The target is a thioesterase from Actinomycetes, possibly a single domain of it, with the sequence: MDAYGHVNNVVYLRYLEEARVDMLFVHAPTQGASRLAEGVVVAKHEIEYLKPLRFRPEPIRVETWVTRVENASFRLAYEVRDPDVVYARAASVMVPYDLVENRPRRLLPEERKVLETFLEAA

The starting binder is a nanobody (VHH) of 120 residues: QLQLVESGGGLVQPGGSLRLSCEASGFTVSDNSMAWYRQAPGKQRELVAFIFDSGKIRYADSVKGRFTISRDNAKNTVYLQMNSLRPEDTAIYYCAKLHSDLLFGYFFYWGKGTPVTVSS

Backbone model:
């Protein structure tokens, strides 16, 4: 929270982190998320701050979906919002990581299928 | 330094119960998302239970109604109560701490694991 009572950039990042975790490890089937639990790195991240969000006790809605699935990466999109207001939009390019080999890896066919169930064009 | 030490595993008959403990050091359990995962021989690790730093809890469908995740902030410990155990619950159980950073991604920090065998 900044000096004016607004949600600062660090707090926005926490909102996006929880939404990503929820999608990948809670909502995705366990089979599809099995090796994604080994880790994922961000190759690219973009965030656009559209309207200031004031600190408040009411929960904020964070929507997360997949916009693209490639052989060794997938793209997530995010909106931080209320029903009628979008406060921020973001996108991330995620690269799966292999902790045993300690290097980036390709998506497994099962992981690709699960990520494609979250795919949204808009 | 960050450490996760699991205990409470062992051999148990089908229908029995076990309580796993994960004592954490180097961070505060209640300020972090924590999970139990398991890995059967020849298989990938799979989620068993997840507790967000907010206190929100999620379970894998295969254990829902039988397993309960909880935490004791005074002891900085996460528990997994496992009831009505089945042979398919046989696995090494790992305590995990999620490190999540939107700009750098996410990793789990893993304990060494505690073996659970469900066999008659």
């Amino acid at each position: 929270m900044d000096a004016y009572g607004h949600v600062n950039n660090v707090v926005y990042l926490r909102y996006l982190e929880e939404a990503r975790v929820d999608m990948l490890f809670v909502h995705a089937p366990t089979q599809g998320a099995s090796r994604l639990a080994e880790g994922v790195v961000v190759a690219k991240h973009e965030i656009e701050y559209l309207k200031p969000l004031r600190f408040r006790p009411e929960p904020i809605r964070v929507e997360t979906w997949v916009t693209r699935v490639e052989n060794a990466s997938f793209r997530l999109a995010y909106e931080v919002r209320d029903p009628d207001v979008v406060y921020a939009r973001a996108a991330s390019v995620m690269v799966p990581y292999d902790l045993v080999e300690n290097r980036p890896r390709r998506l497994l066919p099962e992981e690709r299928k699960v990520l494609e169930t979250f795919l949204e064009a808009a | 330094q960050l450490q996760l030490v699991e205990s409470g595993g062992g051999l148990v008959q089908p229908g029995g119960s076990l309580r796993l403990s994960c004592e954490a050091s180097g961070f505060t359990v209640s300020d972090n998302s924590m999970a139990w995962y398991r890995q059967a021989p020849g298989k990938q690790r799979e989620l068993v239970a997840f507790i967000f730093d907010s206190g929100k809890i999620r379970y894998a469908d295969s254990v829902k109604g039988r397993f309960t995740i909880s935490r004791d902030n005074a002891k900085n410990t996460v528990y997994l109560q496992m009831n009505s155990l089945r042979p398919e619950d046989t696995a090494i159980y790992y305590c995990a701490k999620l490190h999540s950073d939107l700009l750098f991604g996410y990793f789990f920090y893993w304990g060494k694991g505690t073996p659970v065998t469900v066999s008659s």

The site is largely helical. Its helices carry the charged target residues R14, E17, E18, R20, D22 and E38 alongside the nonpolar L13, V21, F25, V26 and A37. Target strands add V40, V41, V42, H45, M94 and Y97, and loops add G39 and L99. Numbering is sequential along each chain and follows no antibody scheme.

All structures and binding effects described here are computed, and it would take experiments to confirm them. Each variant makes one change to the binder and is compared with the parent sequence, meaning the best design up to that point.

R58M replaces a CDR2 arginine that rests against target V26. The change is predicted to destabilize the complex and is not kept. The methionine cannot be placed reliably in the model, so its contacts offer no explanation, although the loss of a positive charge near target D22 may contribute.

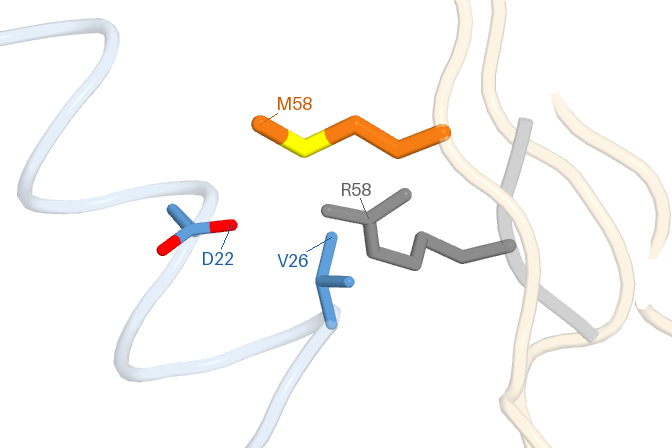
R58M with target D22 and V26, showing the old side chain in gray, the new one in orange and target residues in blue. Dashes in these pictures mark polar contacts in a single prediction; the text counts only contacts that most of the models share.

S100D alters a CDR3 serine that touches target E17 and hydrogen-bonds to target R20. Predicted affinity is about the same, and the serine stays. The aspartate forms a salt bridge with target R20 and contacts target E17 and V21. The benefit of that bridge may be offset by placing a negative charge beside the glutamate.

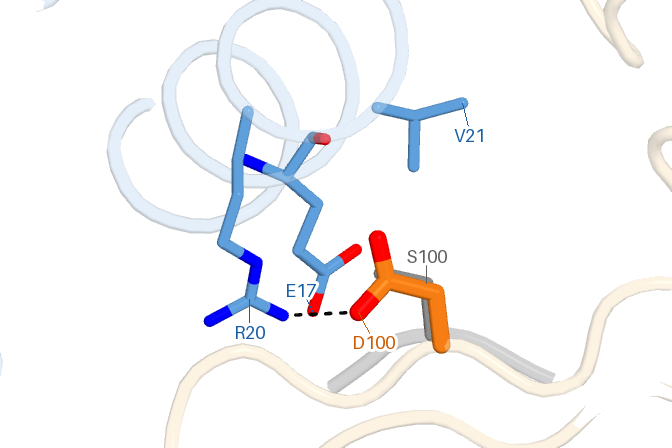
S100D with target E17, R20 and V21.

F104L shrinks a CDR3 residue that only grazes target V40, V41 and V42. The variant performs much like the parent sequence in silico and is set aside. The leucine makes a main-chain hydrogen bond with the backbone of target V42. Such a bond needs no particular side chain, and the aromatic ring appears dispensable.

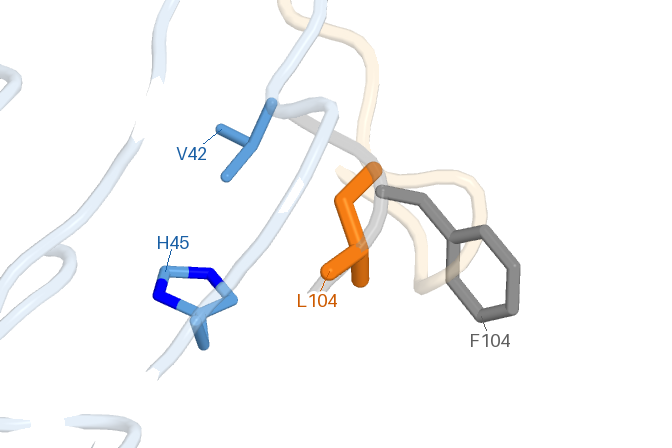
F104L with target V42 and H45.

S100E puts a longer acid in place of the serine that meets target E17 and R20. Predicted binding is essentially unchanged, so the serine is retained. The glutamate loses the bond to target R20 and sits near the like charge of target E17, while binder Y106 gains a hydrogen bond to target R20. This rearrangement may compensate for the less favorable local chemistry.

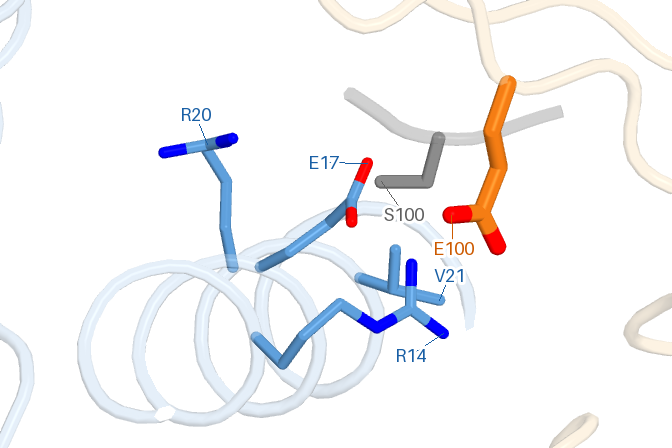
S100E with target R14, E17, R20 and V21.

D101S removes the charge from a CDR3 residue linked to target R20 by a backbone hydrogen bond. The predicted effect is neutral, and the change is dropped. The serine lacks that bond and only brushes target E17, which suggests that the original interaction contributes little on balance.

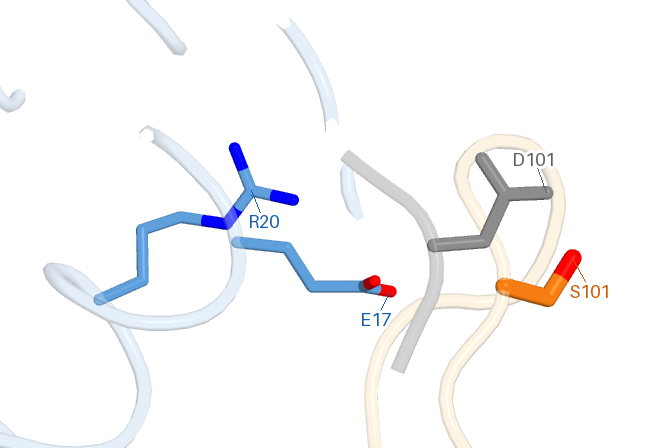
D101S with target E17 and R20.

L103F enlarges a CDR3 leucine that lies against target H45. Predicted affinity holds level, and the leucine stays. The phenylalanine gives up that contact and makes only a glancing one with target V42, while binder Y106 gains contacts with target R20 and V21 and loses target L24. The extra bulk apparently finds no useful surface to cover.

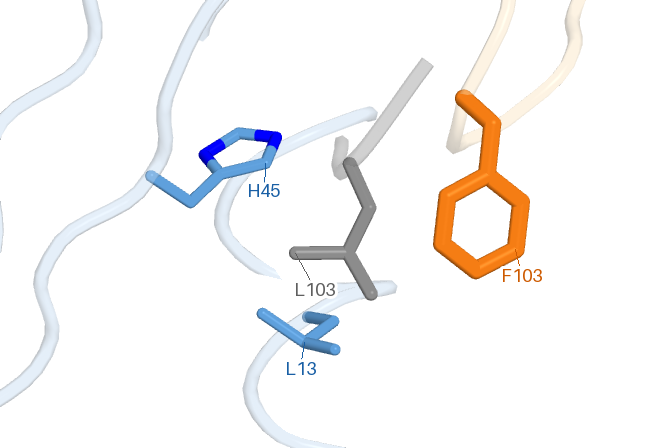
L103F with target L13 and H45.

K56N exchanges a CDR2 lysine, in marginal contact with target E18, for a neutral amide. The variant roughly matches the parent sequence in silico and is not adopted. The asparagine is just as loosely associated with target E18, so the lysine's charge probably does little in this background.

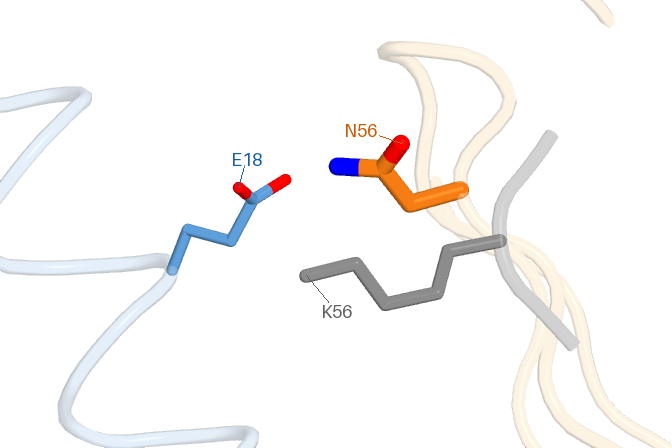
K56N with target E18.

D53N neutralizes a CDR2 aspartate that forms a salt bridge with target R14 but also lies near the negative charge of target E18. The predicted stability of the complex is about the same, and the change is not kept. The asparagine retains only slight contact with target R14. An attraction and a repulsion disappear together, and their effects plausibly cancel.

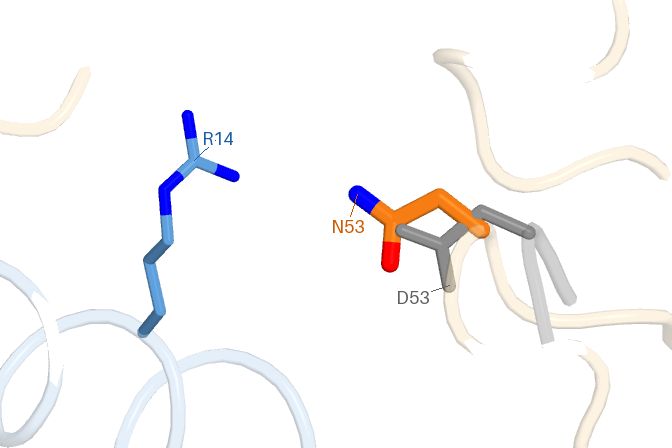
D53N with target R14.

S33Y places a large aromatic residue in CDR1, where the serine has no consistent contact with the target. Predicted affinity is higher, and this variant becomes the parent sequence. The tyrosine lies against target E17 and V21 and hydrogen-bonds to the glutamate. It probably suits this boundary between charged and nonpolar surface because its ring can cover the valine while its hydroxyl serves a polar partner. Elsewhere, binder F50 gains contact with target F25, binder K56 with target E18, and binder Y106 with target R20.

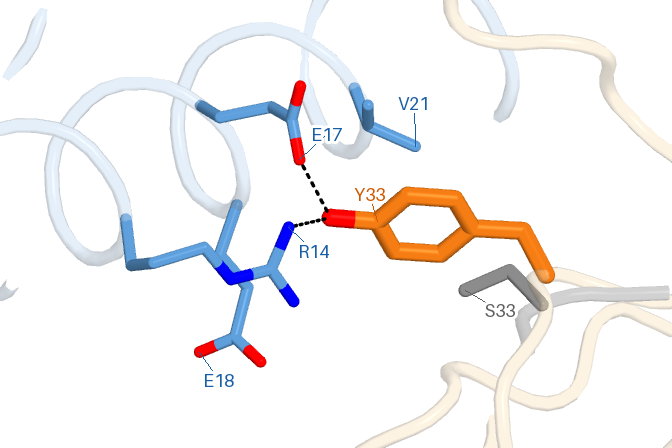
S33Y with target R14, E17, E18 and V21.

R58G removes a side chain that, in the new parent sequence, forms a salt bridge with target D22 as well as touching target V26. Predicted binding is much weaker, and the arginine is retained. The model gives no dependable placement for the glycine, so the reason is uncertain. Together with R58M, the result suggests that the arginine supplies something a long nonpolar chain cannot, probably its charge. Glycine may also loosen the local backbone.

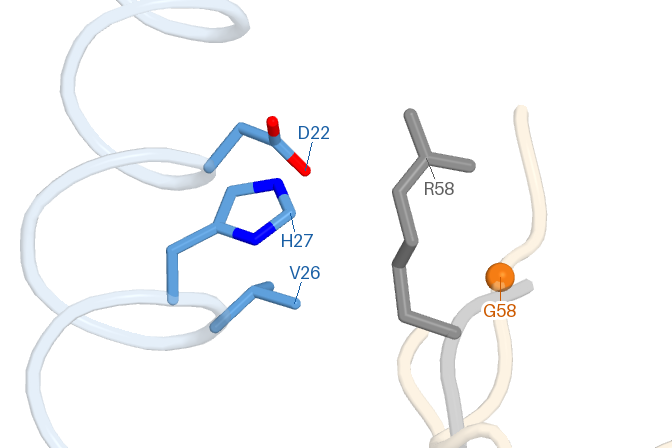
R58G with target D22, V26 and H27.

F50M substitutes a flexible side chain for a CDR2 ring that contacts target V21, F25 and V26. Predicted affinity is comparable, and the phenylalanine stays. The methionine keeps only the contact with target V21, so nonpolar cover of that valine may be all this position needs to provide.

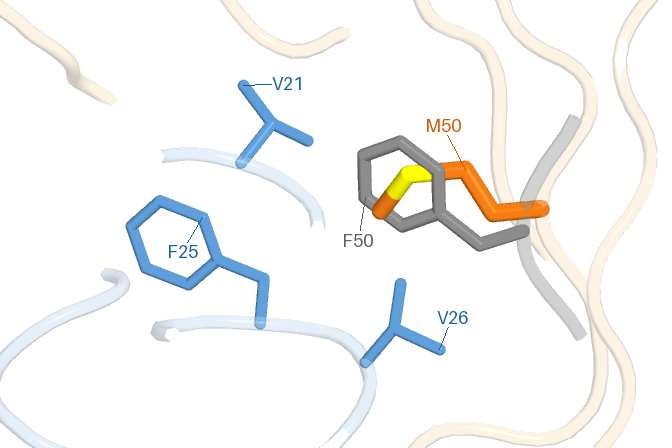
F50M with target V21, F25 and V26.

F107P introduces proline at a CDR3 position that leans on target L99. The variant underperforms in silico and is discarded. The proline still reaches target L99, but binder F50 loses contact with target F25 and binder F52 with target V26. Its smaller ring and constrained backbone may shift how the binder sits on the helix.

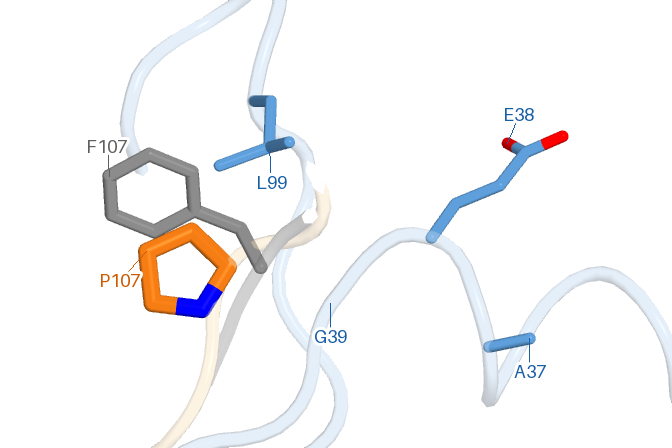
F107P with target A37, E38, G39 and L99.

G105I adds a branched nonpolar side chain where a CDR3 glycine skims target V40, V41 and V42. The change is predicted to stabilize the complex and is carried forward with S33Y. The isoleucine settles against target V41, and neighboring binder F104 gains a main-chain hydrogen bond with the backbone of target V42. Binder L102 and Y106 also gain contacts with target R14 and E17, respectively, although some contacts elsewhere are lost. Isoleucine likely helps by burying nonpolar strand surface and favoring an extended backbone. The bond to target V42 is unlikely to be the whole explanation, since it also appears with F104L.

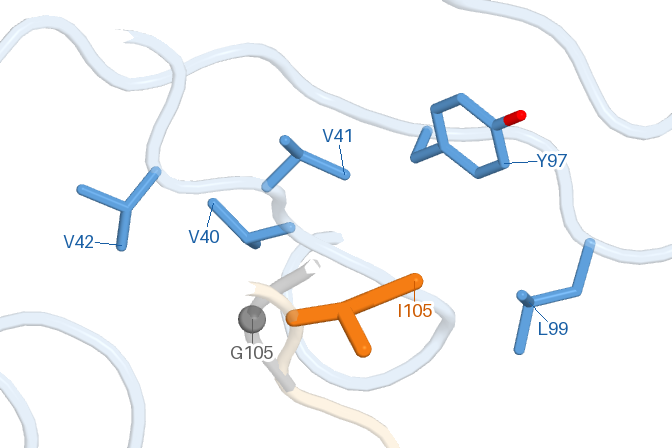
G105I with target V40, V41, V42, Y97 and L99.

F52D puts a short acid in place of a CDR2 ring that spans target E18, V21, D22 and V26. Predicted affinity is far lower, and the change is rejected. The aspartate makes no lasting contact, binder Y33 loses its hold on target E17, and binder S54 loses a hydrogen bond to target E18. The likely cost is twofold: nonpolar surface is uncovered, and a negative charge faces an acidic part of the helix.

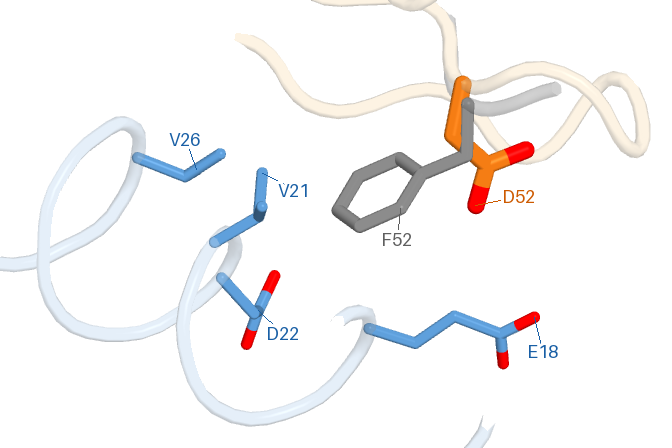
F52D with target E18, V21, D22 and V26.

D53I replaces the CDR2 aspartate, which in this parent sequence remains near target E18 but has no salt bridge with target R14. The variant outperforms the parent sequence in silico, and D53I joins S33Y and G105I. The isoleucine only lightly contacts target R14 and E18. However, binder Y33 now touches target E18, and binder S54 gains a backbone hydrogen bond with it. Relief of charge repulsion probably lets these neighbors engage. The neutral result for D53N may reflect the salt bridge sacrificed in that earlier background, though a contribution from isoleucine's shape cannot be excluded.

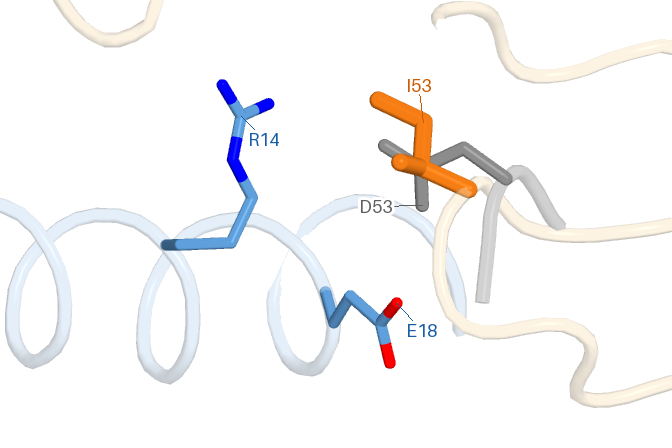
D53I with target R14 and E18.

L102I moves the branch point of a CDR3 residue that contacts target L13, R14 and E17 and has backbone hydrogen bonds with target E17 and R20. Predicted binding is similar, and the leucine is kept. The isoleucine preserves only the packing against target E17 and the bond to target R20, while binder L103 loses target L13. The contacts do not explain why these losses cost so little.

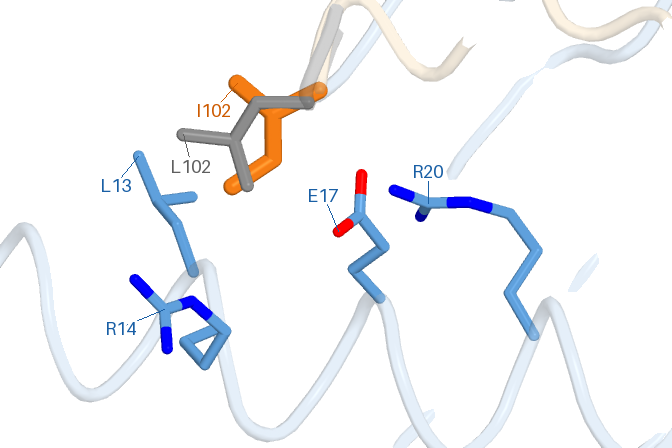
L102I with target L13, R14, E17 and R20.

I105G restores glycine where the isoleucine now touches both target V41 and Y97. Predicted binding is weaker, so the isoleucine remains. The glycine has only faint contact with the target strand, and binder L102 loses its backbone hydrogen bonds with target E17 and R20. New contacts from binder S100 and Y106 apparently do not make up the difference. The reversal supports the view that the isoleucine both covers the strand and helps hold CDR3 in position.

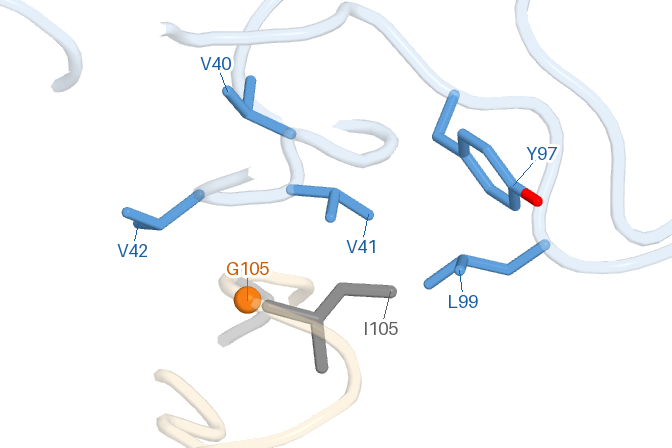
I105G with target V40, V41, V42, Y97 and L99.

F108Y adds a hydroxyl to a CDR3 ring seated against target F25 and A37. Predicted affinity is effectively unchanged, and the phenylalanine stays. The tyrosine keeps both contacts without forming a hydrogen bond to the target, while binder Y33 and S54 each lose an interaction with target E18. The ring shared by the two residues seems to do the work here.

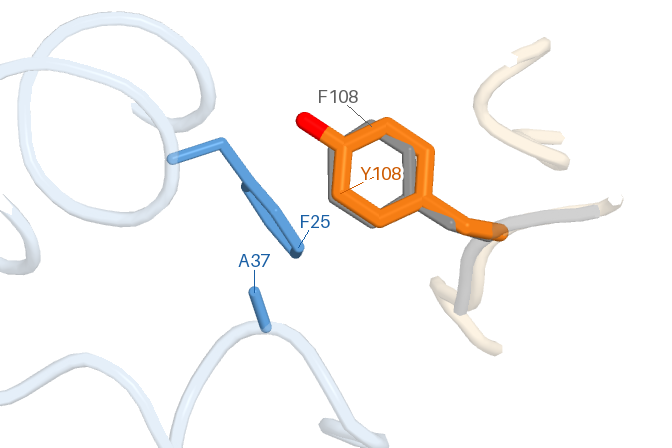
F108Y with target F25 and A37.

The best design overall carries S33Y, D53I and G105I: QLQLVESGGGLVQPGGSLRLSCEASGFTVSDNYMAWYRQAPGKQRELVAFIFISGKIRYADSVKGRFTISRDNAKNTVYLQMNSLRPEDTAIYYCAKLHSDLLFIYFFYWGKGTPVTVSS

It outperforms the starting binder in silico by a wide margin, and its interface is predicted with moderate confidence.

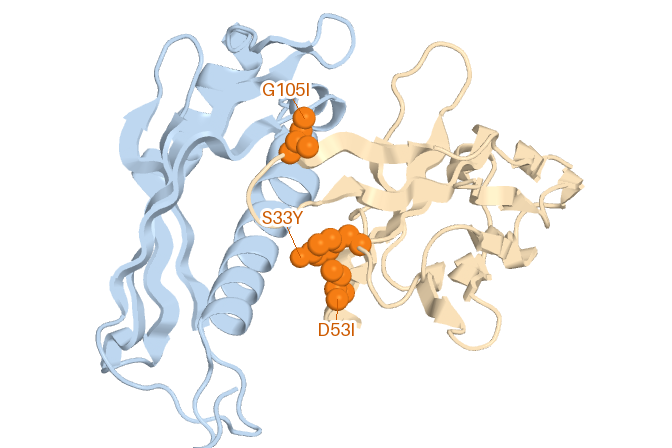
The whole final complex, with the target in pale blue, the binder in pale orange and the side chains that differ from the start as orange spheres.

The predictions favor a binder that covers the nonpolar patch at target V21, F25 and V26 while complementing the charges around it. On the binder, this means a ring at position 52, a tyrosine at 33 that reaches both target V21 and E17, and an arginine at 58 that spans target D22 and V26. Binder L47, F50 and L98 add nonpolar contact, with methionine tolerated at 50. Near target E18, isoleucine is preferred to aspartate at binder position 53, apparently because it lets the adjacent residues engage.

In CDR3, the predictions favor a branched nonpolar residue at 105 against target V41 and Y97, flanked by main-chain hydrogen bonds from binder F104 and Y106 to target V42 and V40. The side chain of binder Y106 also engages target E17, R20 and F25, although no variant tests it. Either phenylalanine or tyrosine serves at binder position 108, and the changes tried at 56 and from 100 to 104 make little predicted difference. The binder changes to avoid are an acid at 52, loss of the arginine at 58, glycine at 105 and proline at 107.